# Tuning a minibinder against a bacterial SDR family protein

The target was a putative SDR family dehydrogenase from bacteria.

Target sequence: MASWLAADLPHLGVLVNNAGIMHASDFRGSVGFGEIRSELETNLLAPVALTAALLPMLVRNEKPTVVNVTSGLAFCPSAEFPVYCATKAALHSFTLSLRHQLTGRVRVVEIAPPIVATGLDKRSQARRPAEGSGPPVLSAETFASEAVQRFEQGEAEIVIGVANGLRQRGEALFADMNP

Starting minibinder: SDDDDDSEERKALEARYIKEFAVRLLERLVKQNLVVIYVSSSGSITVFSSDDDDASEEIKEVVDETN

Folding the sequences together gives this model.
């Protein structure tokens, strides 16, 4: 796989790992191995393997960069999506180690989008039932504009919106996320 | 039930964030004459470069097709 990419891409500058297959599952019932494997392979194995395979080509460029899109759910899970959250937590962990190893050689950027957390979201909706409920959800356009701006400003870890609380407090928010 | 509906709403929101971010980032990187390997939300791999006048349209099409 990577050998054909190397032959055709002498100028590879950036790898963007934006994979995010998401399946709800309830382990008290029947869970599908195919969905589990797909989430693990797509969200975690592929970014890790592609990084390893493409790194030799990336380092030949002036400003080589790897961008890994994680999630606020990397920092504190929603139990409704146990495999997805596990893959994003693992990718966050991998990204930290990768950035350390490649300091001074490859720019490694994490982008963690805000997410609508089940427990926090339901609590917010309950507080304002009469008017379209809950605090305003950050628009995709505003998220993307902020993420790109901070990327261009050189930030290494770009956590946006409600994901900041999850990044700061981690599992301390688990009960709030999962009432 | 309500739990299933909330799950689909969260999936849709995640998809919108990922899609909008991908389009904007890829357009900026390609405009800078960078060659980009993009791994989509579904795991598809696409290569973008500045050699094509239609790069912006190609980016939008690829991102739309992977959602």
């Amino acid at each position: 796989m990577a050998s054909w990419l190397a032959a055709d891409l002498p100028h590879l500058g950036v790898l963007v790992n934006n994979a995010g297959i998401m399946h709800a599952s309830d382990f008290r019932g029947s869970v599908g191995f195919g969905e589990i494997r797909s989430e693990l392979e797509t969200n975690l194995l592929a970014p890790v393997a592609l990084t390893a395979a493409l790194l030799p080509m990336l380092v030949r460029n002036e400003k080589p960069t790897v961008v890994n899109v994680t999630s606020g759910l990397a920092f504190c899970p929603s139990a409704e999506f146990p495999v997805y959250c596990a893959t994003k937590a693992a990718l966050h962990s991998f990204t930290l180690s990768l950035r350390h190893q490649l300091t001074g050689r490859v720019r490694v950027v994490e982008i963690a989008p805000p997410i609508v957390a089940t427990g926090l979201d339901k609590r917010s909706q309950a507080r304002r039932p009469a008017e379209g409920s809950g605090p305003p959800v950050l628009s995709a356009e505003t998220f993307a504009s902020e993420a790109v701006q901070r990327f261009e400003q050189g930030e290494a870890e770009i956590v946006i919106g409600v994901a900041n609380g999850l990044r700061q407090r981690g599992e301390a928010l688990f009960a709030d996320m999962n009432p | 039930s309500d739990d299933d509906d909330d799950s689909e709403e969260r999936k849709a929101l995640e998809a919108r964030y990922i899609k909008e971010f991908a389009v904007r980032l890829l357009e900026r990187l390609v405009k800078q004459n960078l060659v980009v390997i993009y791994v989509s939300s579904s795991g598809s791999i696409t290569v973008f470069s500045s050699d094509d006048d239609d790069a912006s349209e190609e980016i939008k099409e690829v991102v739309d097709e992977t959602n």

All structures and binding effects described here were computed, and none was measured.

## 1. L25→D

The first candidate, L25→D in the binder's first helix, was predicted to be strongly deleterious. Leucine had rested against the target's V16 and F151, whereas the aspartate version could not be placed reliably on the target. The likely cause was the cost of pulling a charged group out of water and into a greasy patch. The starting design remained the incumbent.

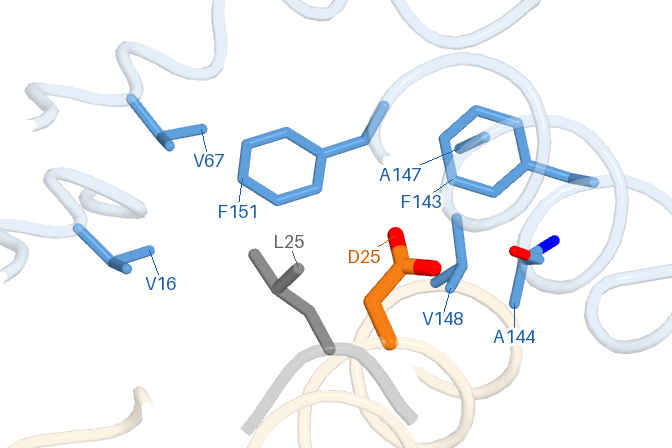
L25→D overlaid on the earlier pose, with the old side chain gray, the new one orange, and target residues including V16 and F151 blue. Each close-up shows one of several predicted models, with close polar atoms joined by dashes; the text follows the consensus of the predictions, so the two can differ.

## 2. Y38→F

Predicted affinity was lower with Y38→F, in the binder's first strand. Both rings lay against the target's V16 and N18, but phenylalanine lacked the hydroxyl for tyrosine's hydrogen bond to N18. That loss apparently outweighed a new contact between binder R28 and target V148.

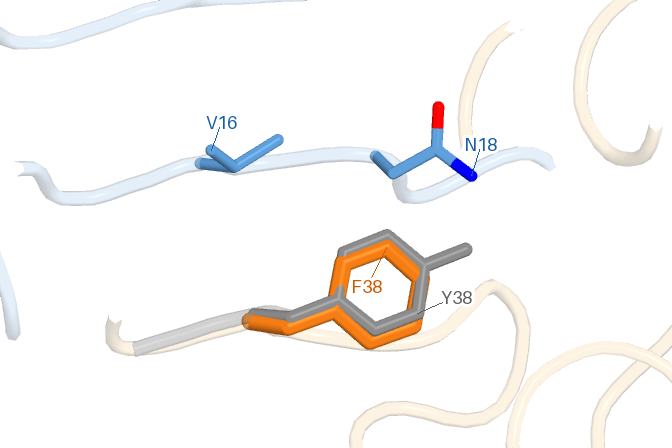
Y38→F beside the target's V16 and N18.

## 3. A22→H

A22→H, in the first helix, lowered predicted affinity sharply. Alanine had only grazed the target's N18, yet histidine left no trustworthy model of the complex. A residue with little contact can still occupy a tight space, and this one probably had no room for a ring.

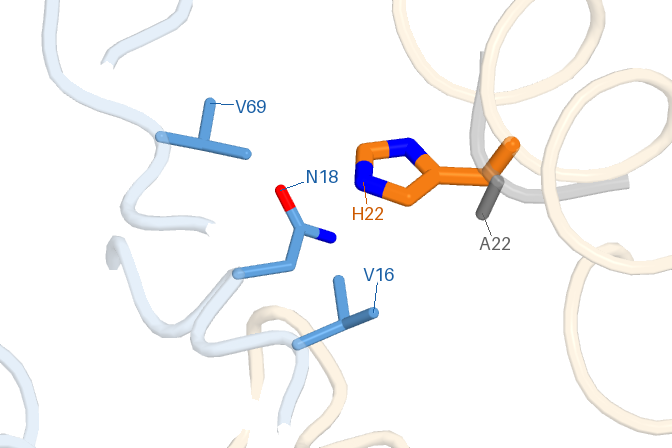
A22→H with the target's V16, N18 and V69.

## 4. F21→D

One position earlier, F21→D was predicted to be highly deleterious. Phenylalanine had nestled among the target's V69, I111, F143, A147 and V148, and with aspartate no convincing bound arrangement emerged. The mutation presumably both emptied this hydrophobic pocket and brought a charge to it.

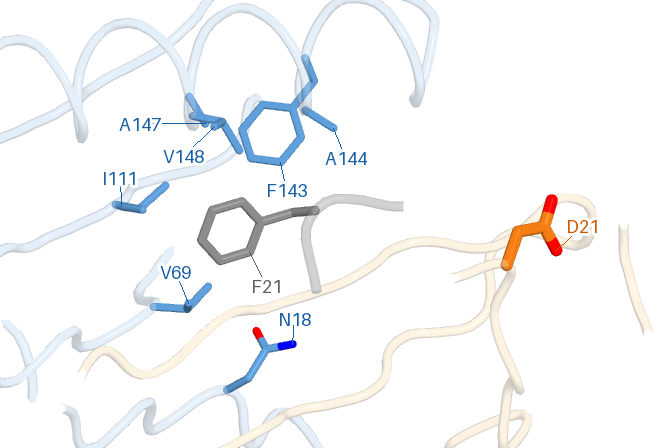
F21→D overlaid on the earlier pose, among target residues including V69, I111 and F143.

## 5. F21→Y

F21→Y also gave a far lower predicted affinity. Tyrosine only added a hydroxyl to the ring that had sat against the target's I111 and F143, but the binder's placement became uncertain. That polar tip may have pointed into the pocket where it had no hydrogen-bond partner.

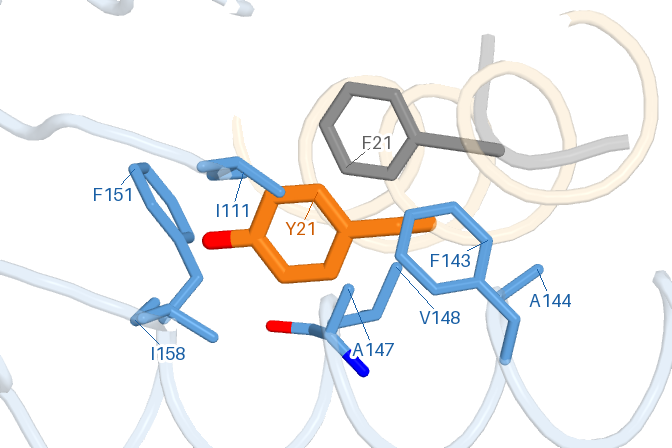
F21→Y overlaid on the earlier pose, near target residues including I111, F143 and A147.

## 6. F21→W

F21→W was predicted to be deleterious, though less so than the other two substitutions. Tryptophan kept the target's V69, I111 and F143, exchanged A147 and V148 for V16, N18 and A144, and hydrogen-bonded to N18. Meanwhile, binder L25 lost touch with target V16. The pocket seemed to admit a larger ring at some cost to the surrounding fit, and the incumbent kept F21.

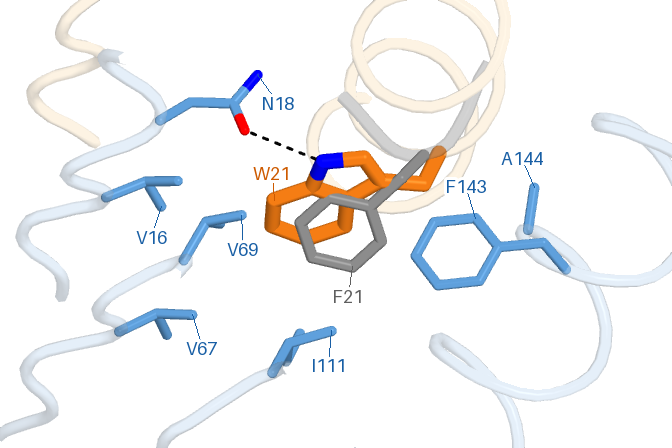
F21→W amid target residues including V16, N18, V69 and F143.

## 7. R24→G

A turn further along the helix, R24→G reduced predicted affinity. Arginine had leaned on the target's E141 and A144, while glycine merely brushed V148. Binder R28 gained contact with target V148, but binder E20 lost target E141, and binder I37 and V47 both lost target L9. Besides removing a side chain, glycine may have loosened the helix.

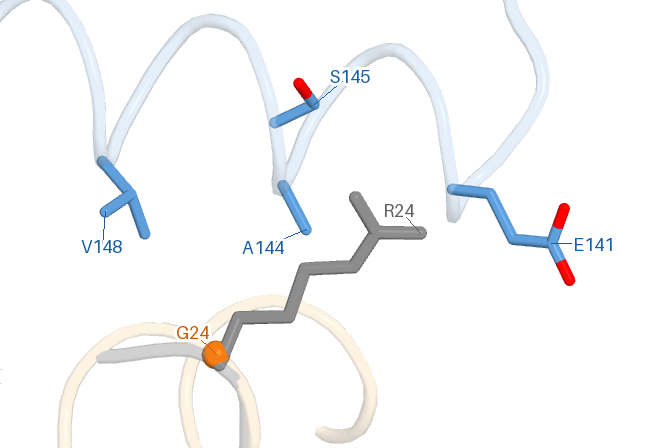
R24→G with the target's E141, A144, S145 and V148.

## 8. L25→E

The prediction for L25→E was severely deleterious. As with aspartate, giving up leucine's contacts with the target's V16 and F151 left no dependable binding pose. The longer side chain offered no rescue, suggesting that charge was the problem on this nonpolar surface.

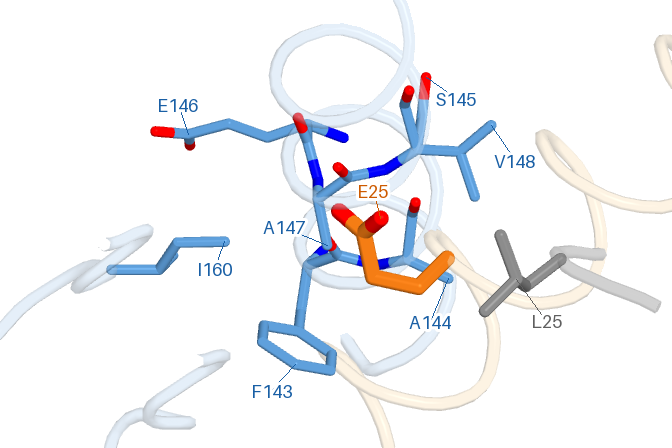
L25→E overlaid on the earlier pose, with target residues including F143, A147 and V148.

## 9. G43→S

In the binder's second strand, G43→S was predicted to be neutral. Serine turned a glancing contact with the target's T42 into a hydrogen bond. Binder Y17 and V39 picked up target P113 and L50, respectively, and binder S41 traded its backbone-to-backbone bond with target G20 for another hydrogen bond to that backbone. An added polar contact may only repay the water it displaces. The mutation was not kept.

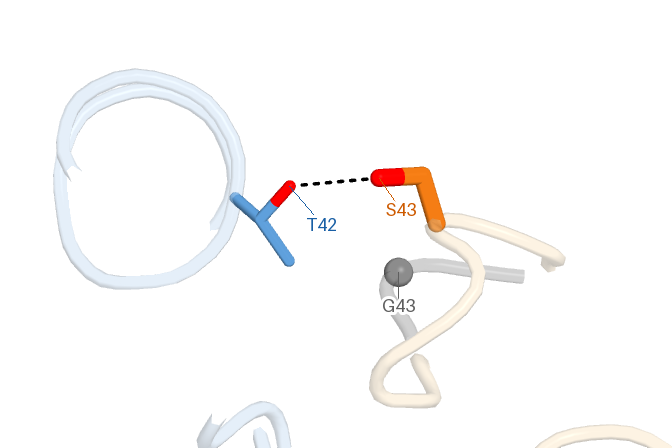
G43→S next to the target's T42.

## 10. I18→L

I18→L, in the first helix, was predicted to be beneficial. Isoleucine had scarcely reached the target's N18, whereas leucine settled against it and added a backbone hydrogen bond. Binder E14 also gained target G20 and M22, and binder Y17 gained target P113, although binder R10 lost target V116.

Leucine branches further from the backbone and generally suits helices better, which may have helped this stretch seat closely. This candidate became the incumbent.

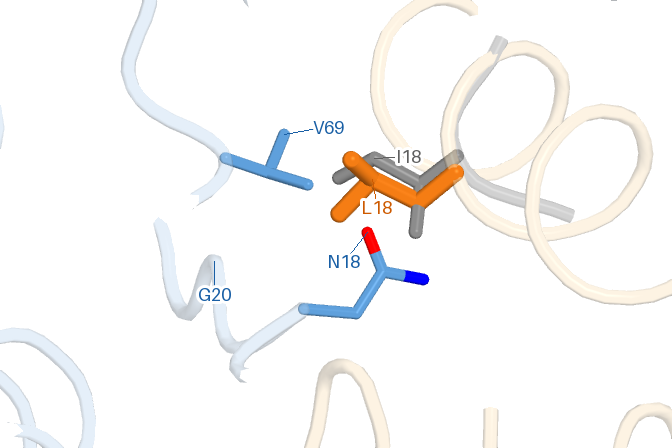
I18→L with the target's N18, G20 and V69.

## 11. Y17→D

Next door on the new incumbent, Y17→D cut predicted affinity steeply. Tyrosine had spread across the target's P113, P114, I115, A140 and F143 and hydrogen-bonded to the backbone of L138. Aspartate yielded no credible complex, probably because a short, charged side chain could not cover this largely nonpolar patch.

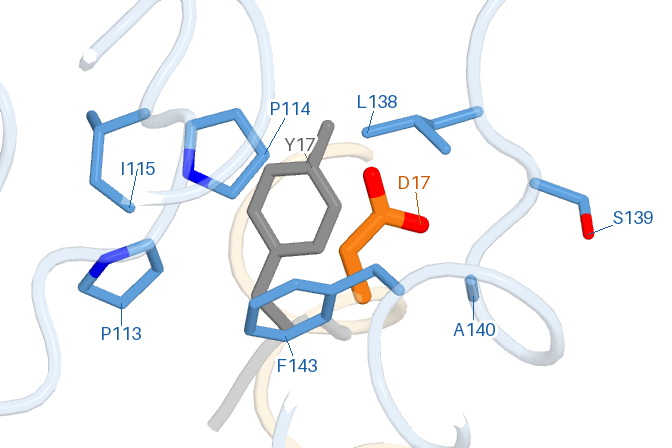
Y17→D near target residues including P114, I115, L138 and F143.

## 12. L34→R

Predicted affinity was higher with L34→R, in the loop between the binder's first helix and first strand. Leucine had made only marginal contact with the target's V14. Arginine lay against V14 and hydrogen-bonded to the target's T65 and the backbone of K63. Elsewhere, binder Q32 gained a hydrogen bond to target E152, and binder V36 met target V16.

Arginine's nonpolar stem and polar tip plausibly suited this mixed surface. The candidate took over as incumbent, carrying both I18→L and L34→R.

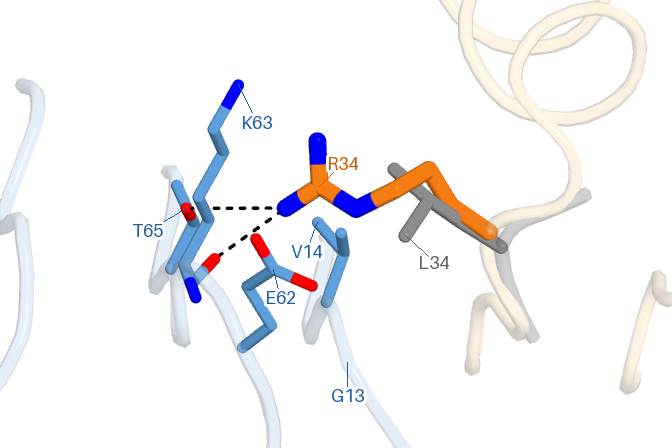
L34→R alongside target residues including V14, K63 and T65.

## 13. S40→L

S40→L, in the first strand, was predicted to be very deleterious. Serine had lightly touched the target's N18 and A19, and leucine only skimmed A19. Its neighbours lost more: the backbone hydrogen bonds from binder V39 to target N18 and from binder S41 to target G20 both disappeared.

Gains elsewhere, including a hydrogen bond from binder R10 to target T118, did not compensate. The bulkier residue probably pried the end of the strand away from the target.

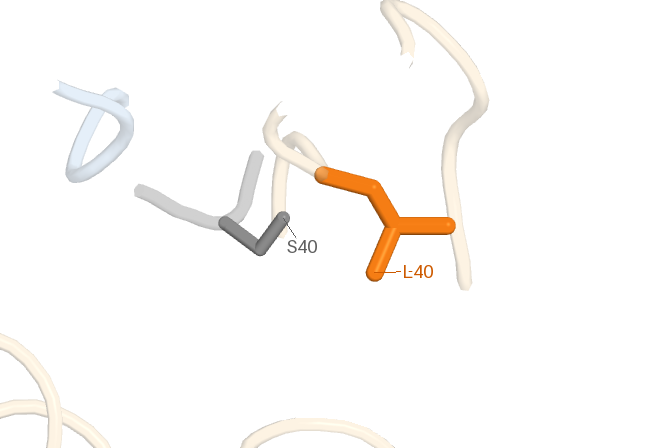
S40→L, with no target residue near enough to be drawn.

## 14. Y17→E

Back in the helix, Y17→E left predicted affinity much lower. Of tyrosine's target partners, glutamate retained only I115 and A140. The binder shifted, its E14 parted from target M22, and its L18 lost both packing and hydrogen bonding with target N18. Negative charge again seemed a poor match for this patch.

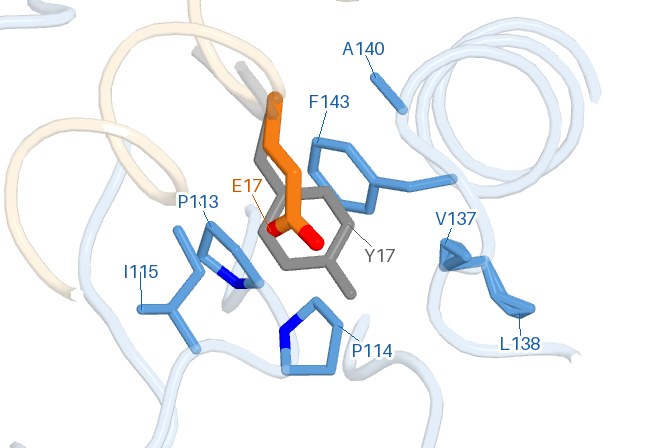
Y17→E with target residues including I115, A140 and F143.

## 15. Y17→M

Y17→M came out neutral in the prediction. Methionine held on to the target's P114, A140 and F143 but gave up P113, I115 and the hydrogen bond to L138. Among other changes, binder F21 gained target A144, and binder L18 lost its hydrogen bond to target N18. A flexible hydrophobic chain could apparently stand in for the ring, but the incumbent stayed.

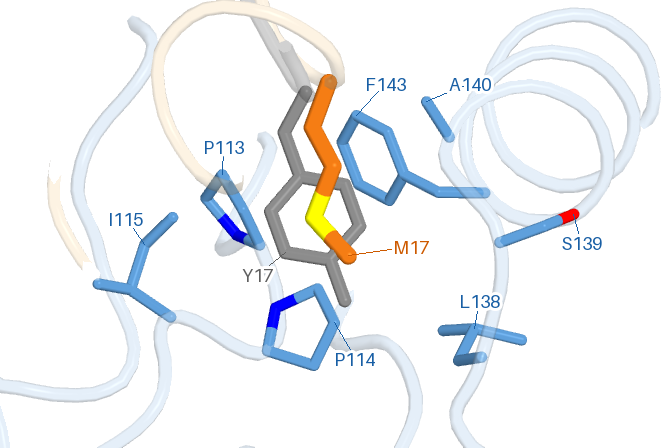
Y17→M among target residues including P114, A140 and F143.

## 16. Y17→F

With Y17→F, predicted affinity was essentially unchanged. Phenylalanine contacted the target's P114, I115, L138, S139, A140 and F143, without tyrosine's hydrogen bond to the L138 backbone. Together with methionine, it suggested that nonpolar coverage mattered more here than the hydroxyl. The incumbent kept Y17.

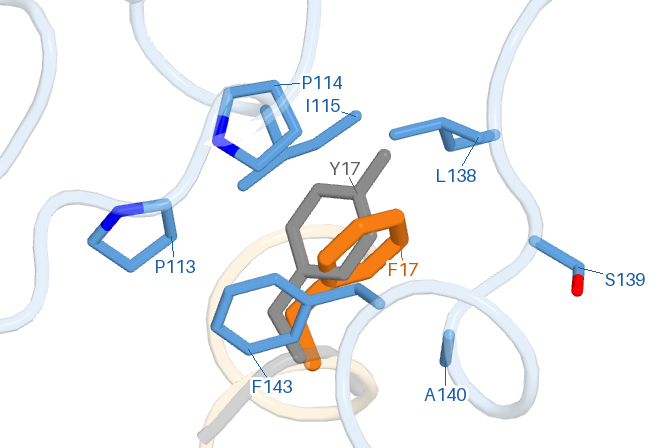
Y17→F against target residues including P114, I115, L138 and F143.

## The resulting design

The best design overall was candidate 12, combining I18→L and L34→R. Its predicted affinity was far higher than the starting design's, and its interface was modelled with confidence.

Final sequence: SDDDDDSEERKALEARYLKEFAVRLLERLVKQNRVVIYVSSSGSITVFSSDDDDASEEIKEVVDETN

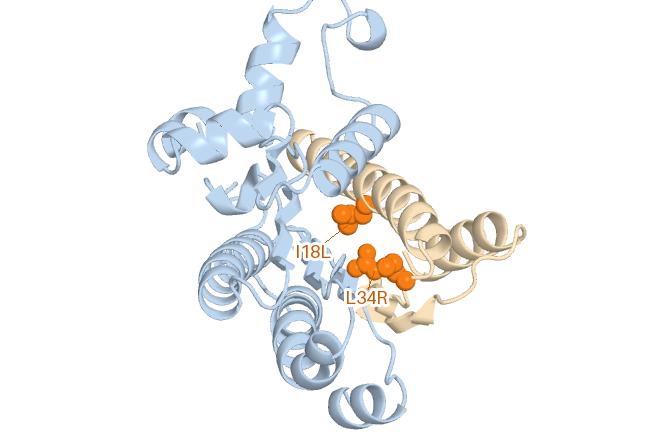
The whole final complex, with the target pale blue, the binder pale orange, and the side chains changed by I18→L and L34→R as orange spheres.

## What this target wants from a binder

The predictions favored a helix with a hydrophobic face built on binder positions 17, 21 and 25. Position 17 accepted tyrosine, phenylalanine or methionine. Position 21 preferred phenylalanine to either of the larger aromatics, and leucine at 25 suited the target's V16 and F151. Nearby, leucine did better than isoleucine at binder position 18.

They also favored backbone pairing between binder residues 35 to 41 and the target's G13 to G20. Polar side chains helped at particular sites: binder Y38 bonding to target N18, and binder R34 reaching across target V14 to K63 and T65.

The changes to avoid, according to the predictions, were acidic residues at binder positions 17, 21 or 25, glycine at 24, and bulky replacements for A22 or S40. Those two small residues hardly contacted the target, yet the larger side chain tried at each brought a steep fall in predicted affinity.